User: What is the target, and what is its site like?

Target: MTDQQFDLITGLLRMTSGPILTAARLVLVAGERQADAAREAGCRPNHLARAVAQINDAHDKIKQAYKIA

Starting minibinder: SSSSMSFEELVELVRFIVKLQIKDEKEVEEIIENFEKEAKKNGIKKGIKEFVKELQKKGGISKKTGEALEKFLEEAVSN

Advisor: The target is the transcriptional regulator KorA from Alcaligenaceae, or possibly one domain of it. Its site is a mostly helical, hydrophobic surface of Leu8, Gly11, Leu12, Leu13, Ala58, Ile62, Ala65 and Tyr66, accompanied by charged Asp7, Arg14, Lys61 and Lys67. All mutations are in the 79-residue binder. Structures and binding effects alike are computed, not measured.

User: What does Glu30→Gln + Gly59→Ala do?

Advisor: Glu30, in helix 2, has no lasting target contact, while the backbone of Gly59, in helix 3, hydrogen-bonds to target Arg14. Predicted binding is reduced. No reliable complex emerges, so contacts cannot explain the loss.

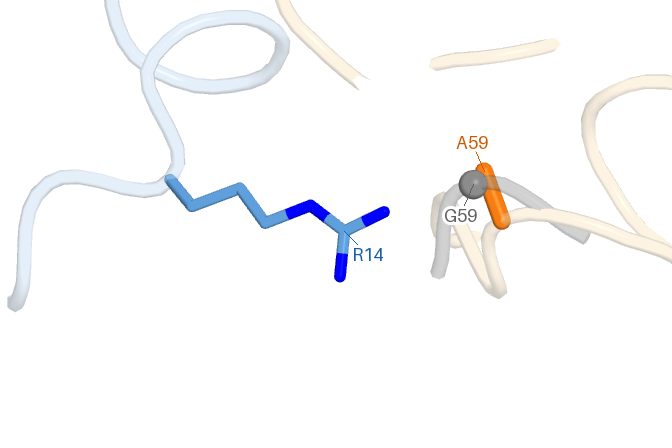
Gly59→Ala beside target Arg14, with the old side chain gray, the new one orange and target residues blue. These views use one predicted model apiece and draw its polar contacts as dashes; the text goes by what most predictions agree on, which may be fewer bonds.

User: And Ser3→Asn + Glu9→Gln + Glu67→Lys?

Advisor: None of the original residues steadily touches KorA. Predicted binding is essentially unchanged, so the working design stays. Gln9, in helix 1, meets target Ile68 and hydrogen-bonds to its backbone, without evident net benefit.

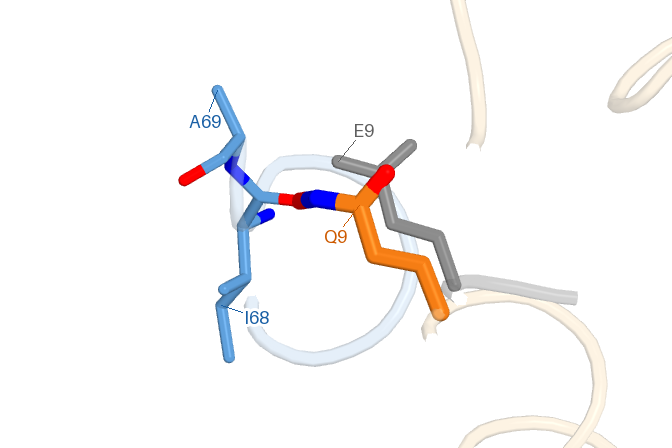
Glu9→Gln with target Ile68 and Ala69.

User: What about Ser6→Ile?

Advisor: Ser6 is a loop residue with no regular partner on KorA. The predicted effect is neutral, probably because isoleucine finds no partner either.

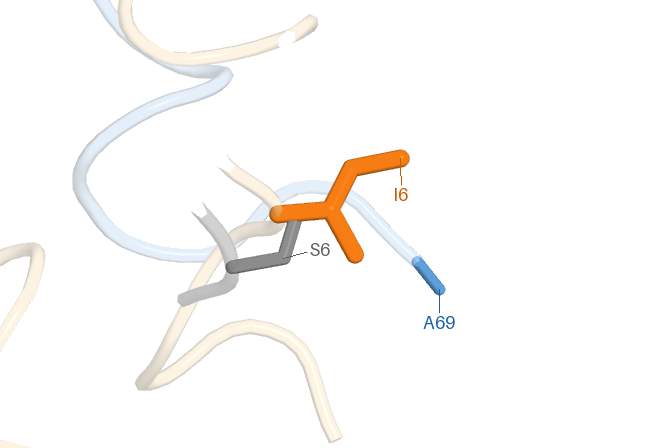
Ser6→Ile with target Ala69.

User: How does Ser4→Asp + Glu12→Arg + Leu20→Lys fare?

Advisor: Of these, only Leu20 in helix 1 grazes the target, at Leu12 and Leu13. This mutant is a poorer predicted binder. Its placement is uncertain; a charge beside those leucines may be costly, but that mutation is not isolated.

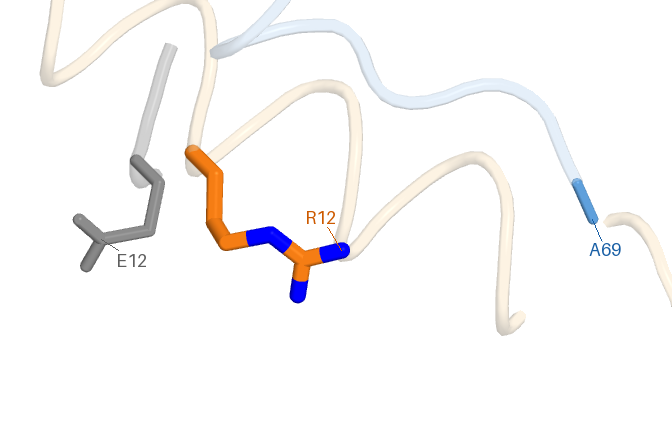
Glu12→Arg with target Ala69.

User: And Ser3→Phe + Gly59→Tyr + Gly60→Tyr?

Advisor: Ser3 lacks a steady contact, Gly59 bonds to target Arg14, and loop residue Gly60 brushes that arginine. Predicted affinity is lower, with no dependable binding arrangement. Two bulky rings may crowd the end of helix 3.

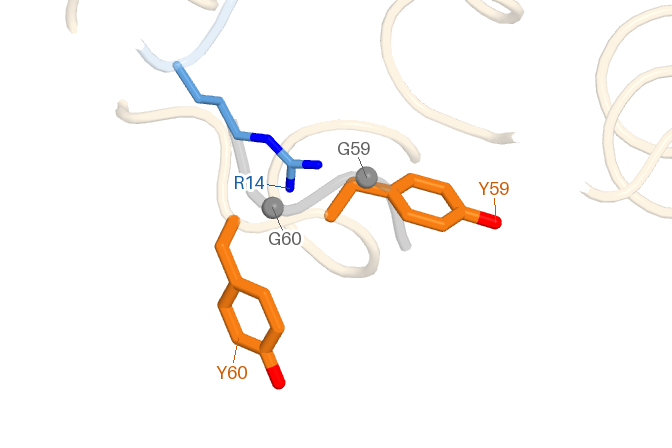
Gly59→Tyr and Gly60→Tyr with target Arg14.

User: What happens with Glu9→Val + Thr65→His?

Advisor: Glu9 has no stable partner, while Thr65, in helix 4, rests against target Gly11 and Leu12. The pair is predicted to weaken binding greatly. Without a trustworthy complex, the cause is unclear.

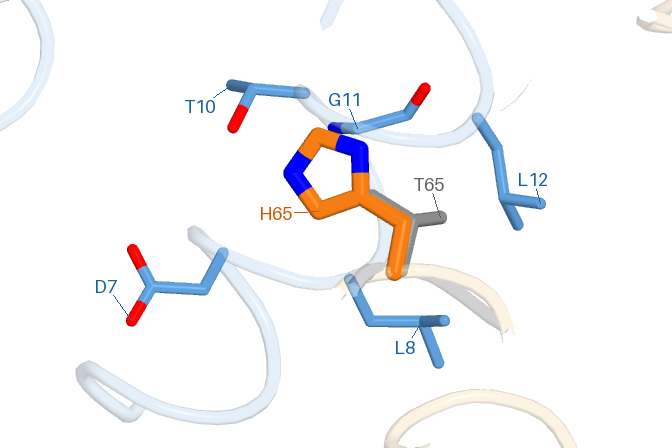
Thr65→His, laid onto the earlier design's pose, with target Asp7, Leu8, Gly11 and Leu12.

User: What about Glu36→Lys + Ala68→Met?

Advisor: Glu36, in helix 2, does not engage KorA, and Ala68, in helix 4, only just reaches target Leu8. Predicted binding is improved, making this the working design. Met68 lies against target Asp7 and Leu8, while Lys36 stays uninvolved. Methionine's longer, flexible side chain plausibly covers surface that alanine leaves open, though neither mutation is tested alone.

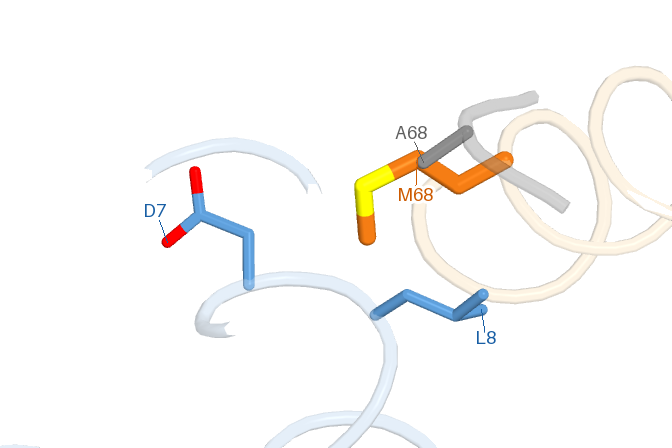
Ala68→Met with target Asp7 and Leu8.

User: And Phe16→Val + Lys23→Leu + Gly59→Ala?

Advisor: Phe16, in helix 1, contacts target Lys61 and Ile62; loop residue Lys23 has no lasting contact; Gly59 bonds to target Arg14. Predicted affinity is much higher, and all three join the working design.

Val16 keeps both partners and adds target Ala65. Binder Ile17 now reaches target Leu12, and binder Leu20 reaches target Ala58, suggesting that a smaller side chain lets helix 1 settle closer. Leu23 remains off the interface, and Ala59 keeps the backbone bond. Credit cannot be assigned to one mutation, and Gly59→Ala has now appeared in both a loss and a gain.

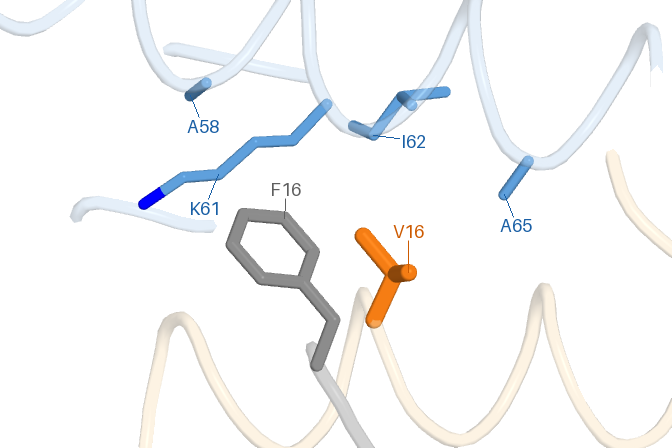
Phe16→Val with target Ala58, Lys61, Ile62 and Ala65.

User: What does Glu9→Trp + Ile61→Glu + Thr65→Gln do?

Advisor: Glu9 now touches target Ile68 and Ala69, hydrogen-bonding to the latter's backbone. Loop residue Ile61 contacts target Leu12, and Thr65 covers target Gly11 and Leu12. The predicted effect is strongly negative, and the binder cannot be placed reliably. Added charge and polarity around that leucine may contribute.

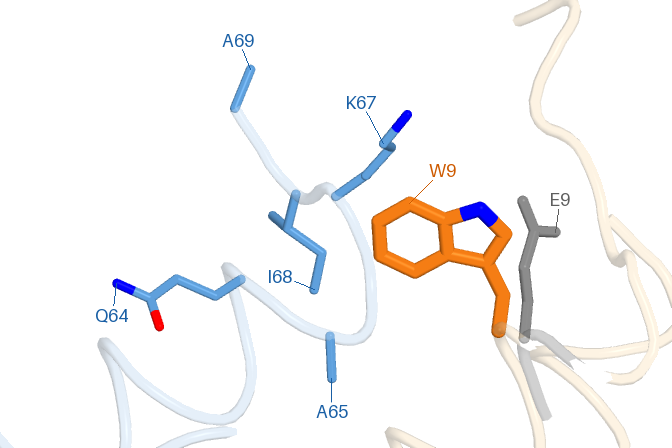
Glu9→Trp with target Gln64, Ala65, Lys67, Ile68 and Ala69.

User: And Glu9→Phe + Ile61→Met + Thr65→Leu?

Advisor: The same contacts are at stake. This is a far poorer predicted binder. Phe9 lies against target Ala65, Tyr66 and Ala69, but Met61 scarcely reaches target Leu12, and Leu65 exchanges that partner for target Leu8. Elsewhere, binder Met5 shifts from target Tyr66 to Ala69, Val16 loses target Ala65, and Leu20 gains target Leu12. The fit seems disturbed despite the added hydrophobicity.

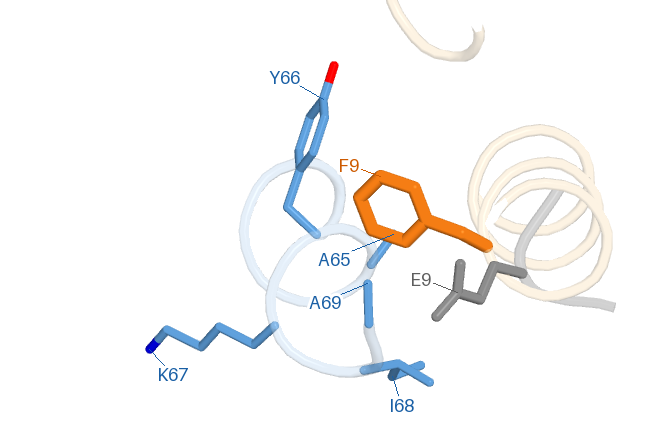
Glu9→Phe with target Ala65 through Ala69.

User: How about Glu12→Asp?

Advisor: Glu12, in helix 1, skims target Ala65. Predicted binding is about the same. Aspartate preserves the charge and the marginal contact, which may be why.

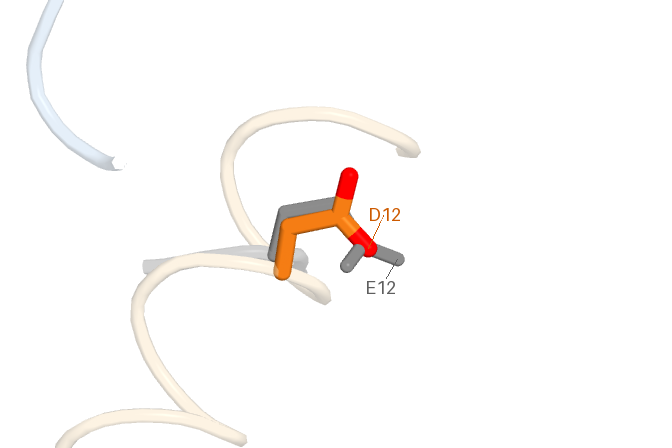
Glu12→Asp, with no target residue close enough to draw.

User: What follows from Ile17→Gln + Ala76→Leu?

Advisor: Ile17 leans on target Leu12, and Ala76, in helix 4, on target Tyr66. Predicted binding is sharply reduced, and no convincing complex forms. Glutamine may spoil a nonpolar contact, leucine may crowd the tyrosine, or both.

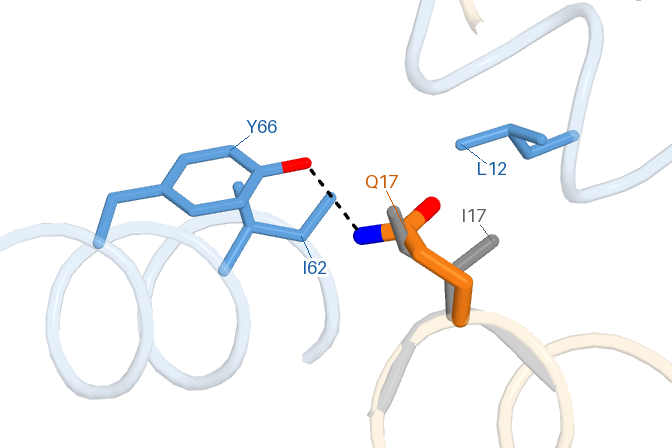
Ile17→Gln with target Leu12, Ile62 and Tyr66.

User: And Ile17→Ala + Leu69→Phe?

Advisor: Ile17 contacts target Leu12, while Leu69, in helix 4, contacts target Leu8. Predicted affinity is far lower. Ala17 loses its contact, although Phe69 touches both leucines. Both mutants lacking Ile17 fare badly, suggesting that its nonpolar bulk matters, but each carries a second mutation.

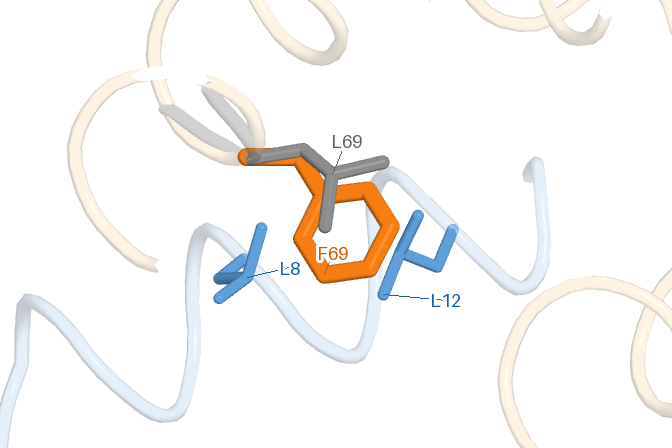
Leu69→Phe with target Leu8 and Leu12.

User: What about Ile61→Val?

Advisor: Ile61 sits against target Leu12. The predicted effect is roughly neutral, so isoleucine stays. The shorter valine loses that contact, while binder Glu9 picks up target Lys67. The lost contact seems dispensable or compensated.

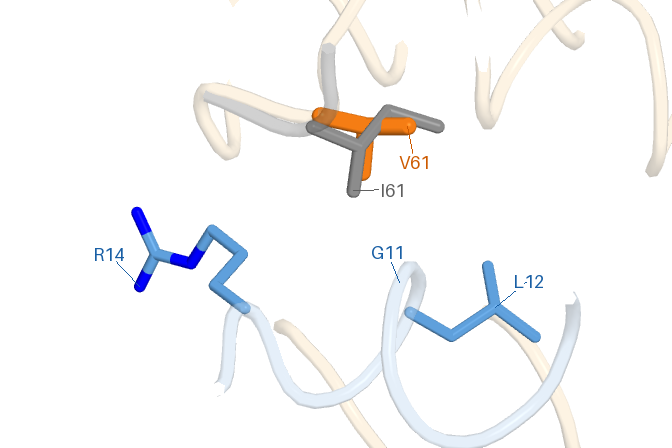
Ile61→Val with target Gly11, Leu12 and Arg14.

User: What does Thr65→Gln do alone?

Advisor: Thr65 nestles against target Gly11 and Leu12. The mutation is predicted to weaken binding substantially. Gln65 keeps target Gly11 and hydrogen-bonds to the backbone of target Leu8, but loses target Leu12; binder Leu13 gains target Tyr66. A long, flexible amide may fit poorly here, and could have contributed to the earlier loss involving Gln65.

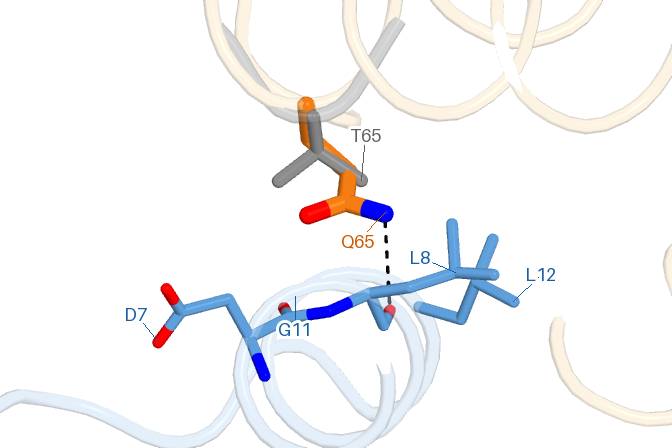
Thr65→Gln with target Asp7, Leu8, Gly11 and Leu12.

User: And Thr65→His alone?

Advisor: Threonine's partners are again target Gly11 and Leu12. Predicted binding is practically unchanged, and Thr65 stays. His65 touches target Gly11 and hydrogen-bonds to the backbone of target Asp7. Binder Leu20 gains target Leu13, while binder Leu69 loses target Leu8.

Histidine also gives up target Leu12, so neither that loss nor greater size alone explains glutamine's result. Perhaps a flat ring lies more comfortably over the glycine. The earlier loss involving His65 may reflect Glu9→Val or the different background.

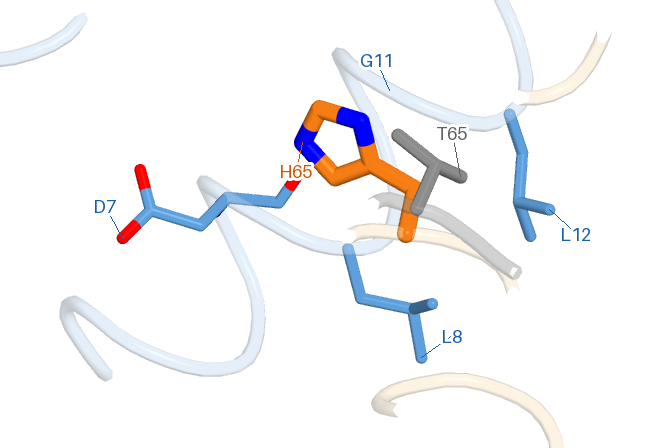
Thr65→His with target Asp7, Leu8, Gly11 and Leu12.

User: How does Ile22→Lys fare?

Advisor: Ile22, in the loop after helix 1, has no persistent target contact. The mutant is a better predicted binder and becomes the working design. Lys22 has no such contact either, so direct contacts do not explain the gain; lysine may simply suit this loop better.

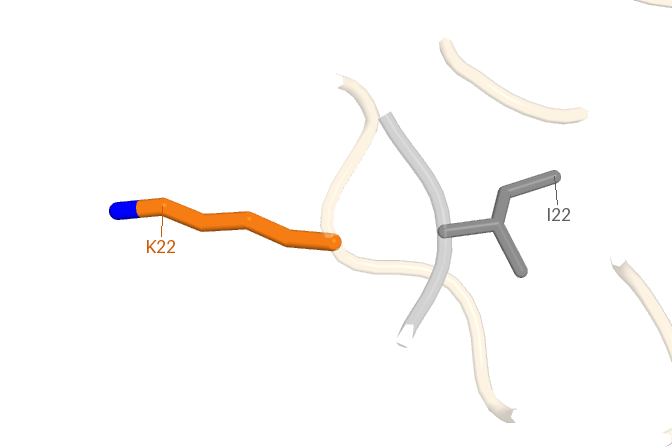
Ile22→Lys, with no target residue near enough to show.

User: Which design is best overall?

Advisor: It is the current working design: SSSSMSFEELVELVRVIVKLQKLDEKEVEEIIENFKKEAKKNGIKKGIKEFVKELQKKAGISKKTGEMLEKFLEEAVSN

It carries Phe16→Val + Ile22→Lys + Lys23→Leu + Glu36→Lys + Gly59→Ala + Ala68→Met. Its predicted binding is greatly improved over the start, and its interface is modelled with confidence.

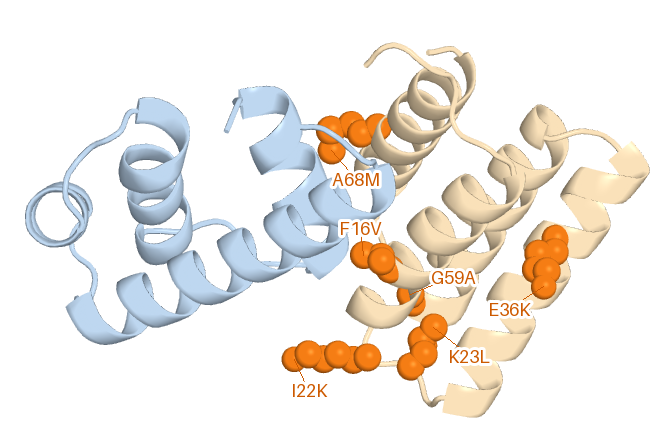
The final complex, with the target pale blue, the binder pale orange and side chains that differ from the start as orange spheres.

User: What does KorA want from a binder?

Advisor: The predictions favor closely fitted, mainly nonpolar side chains on two binder helices. In helix 1, compact Val16 meets target Lys61, Ile62 and Ala65, and Ile17 covers target Leu12. Binder Leu13 contacts target Ala65 and Tyr66, while binder Leu20 contacts target Ala58 and Ile62.

In helix 4, small Thr65 fits over target Gly11 and Leu12, with histidine a tolerated alternative. The binder's larger Met68, Leu69 and Phe72 gather around target Leu8, while its Phe72, Ala76 and loop residue Met5 meet target Tyr66.

Polar contacts complete the interface. Binder Glu9 forms a salt bridge with target Lys67. Binder Gln21 and the Ala59 backbone hydrogen-bond to target Arg14, and Gln21 also bonds to the backbone of target Leu12. Outside these contacts, lysine is favored over isoleucine at binder position 22.

The clearest thing to avoid is glutamine at binder position 65. With less certainty, because the mutations come in combinations, the predictions also disfavor a small or polar residue at 17, charge at 20 or 61, large aromatics at 9, 59, 60 or 69, and leucine at 65 or 76. Throughout, they appear to reward fit more than extra bulk or an extra hydrogen bond.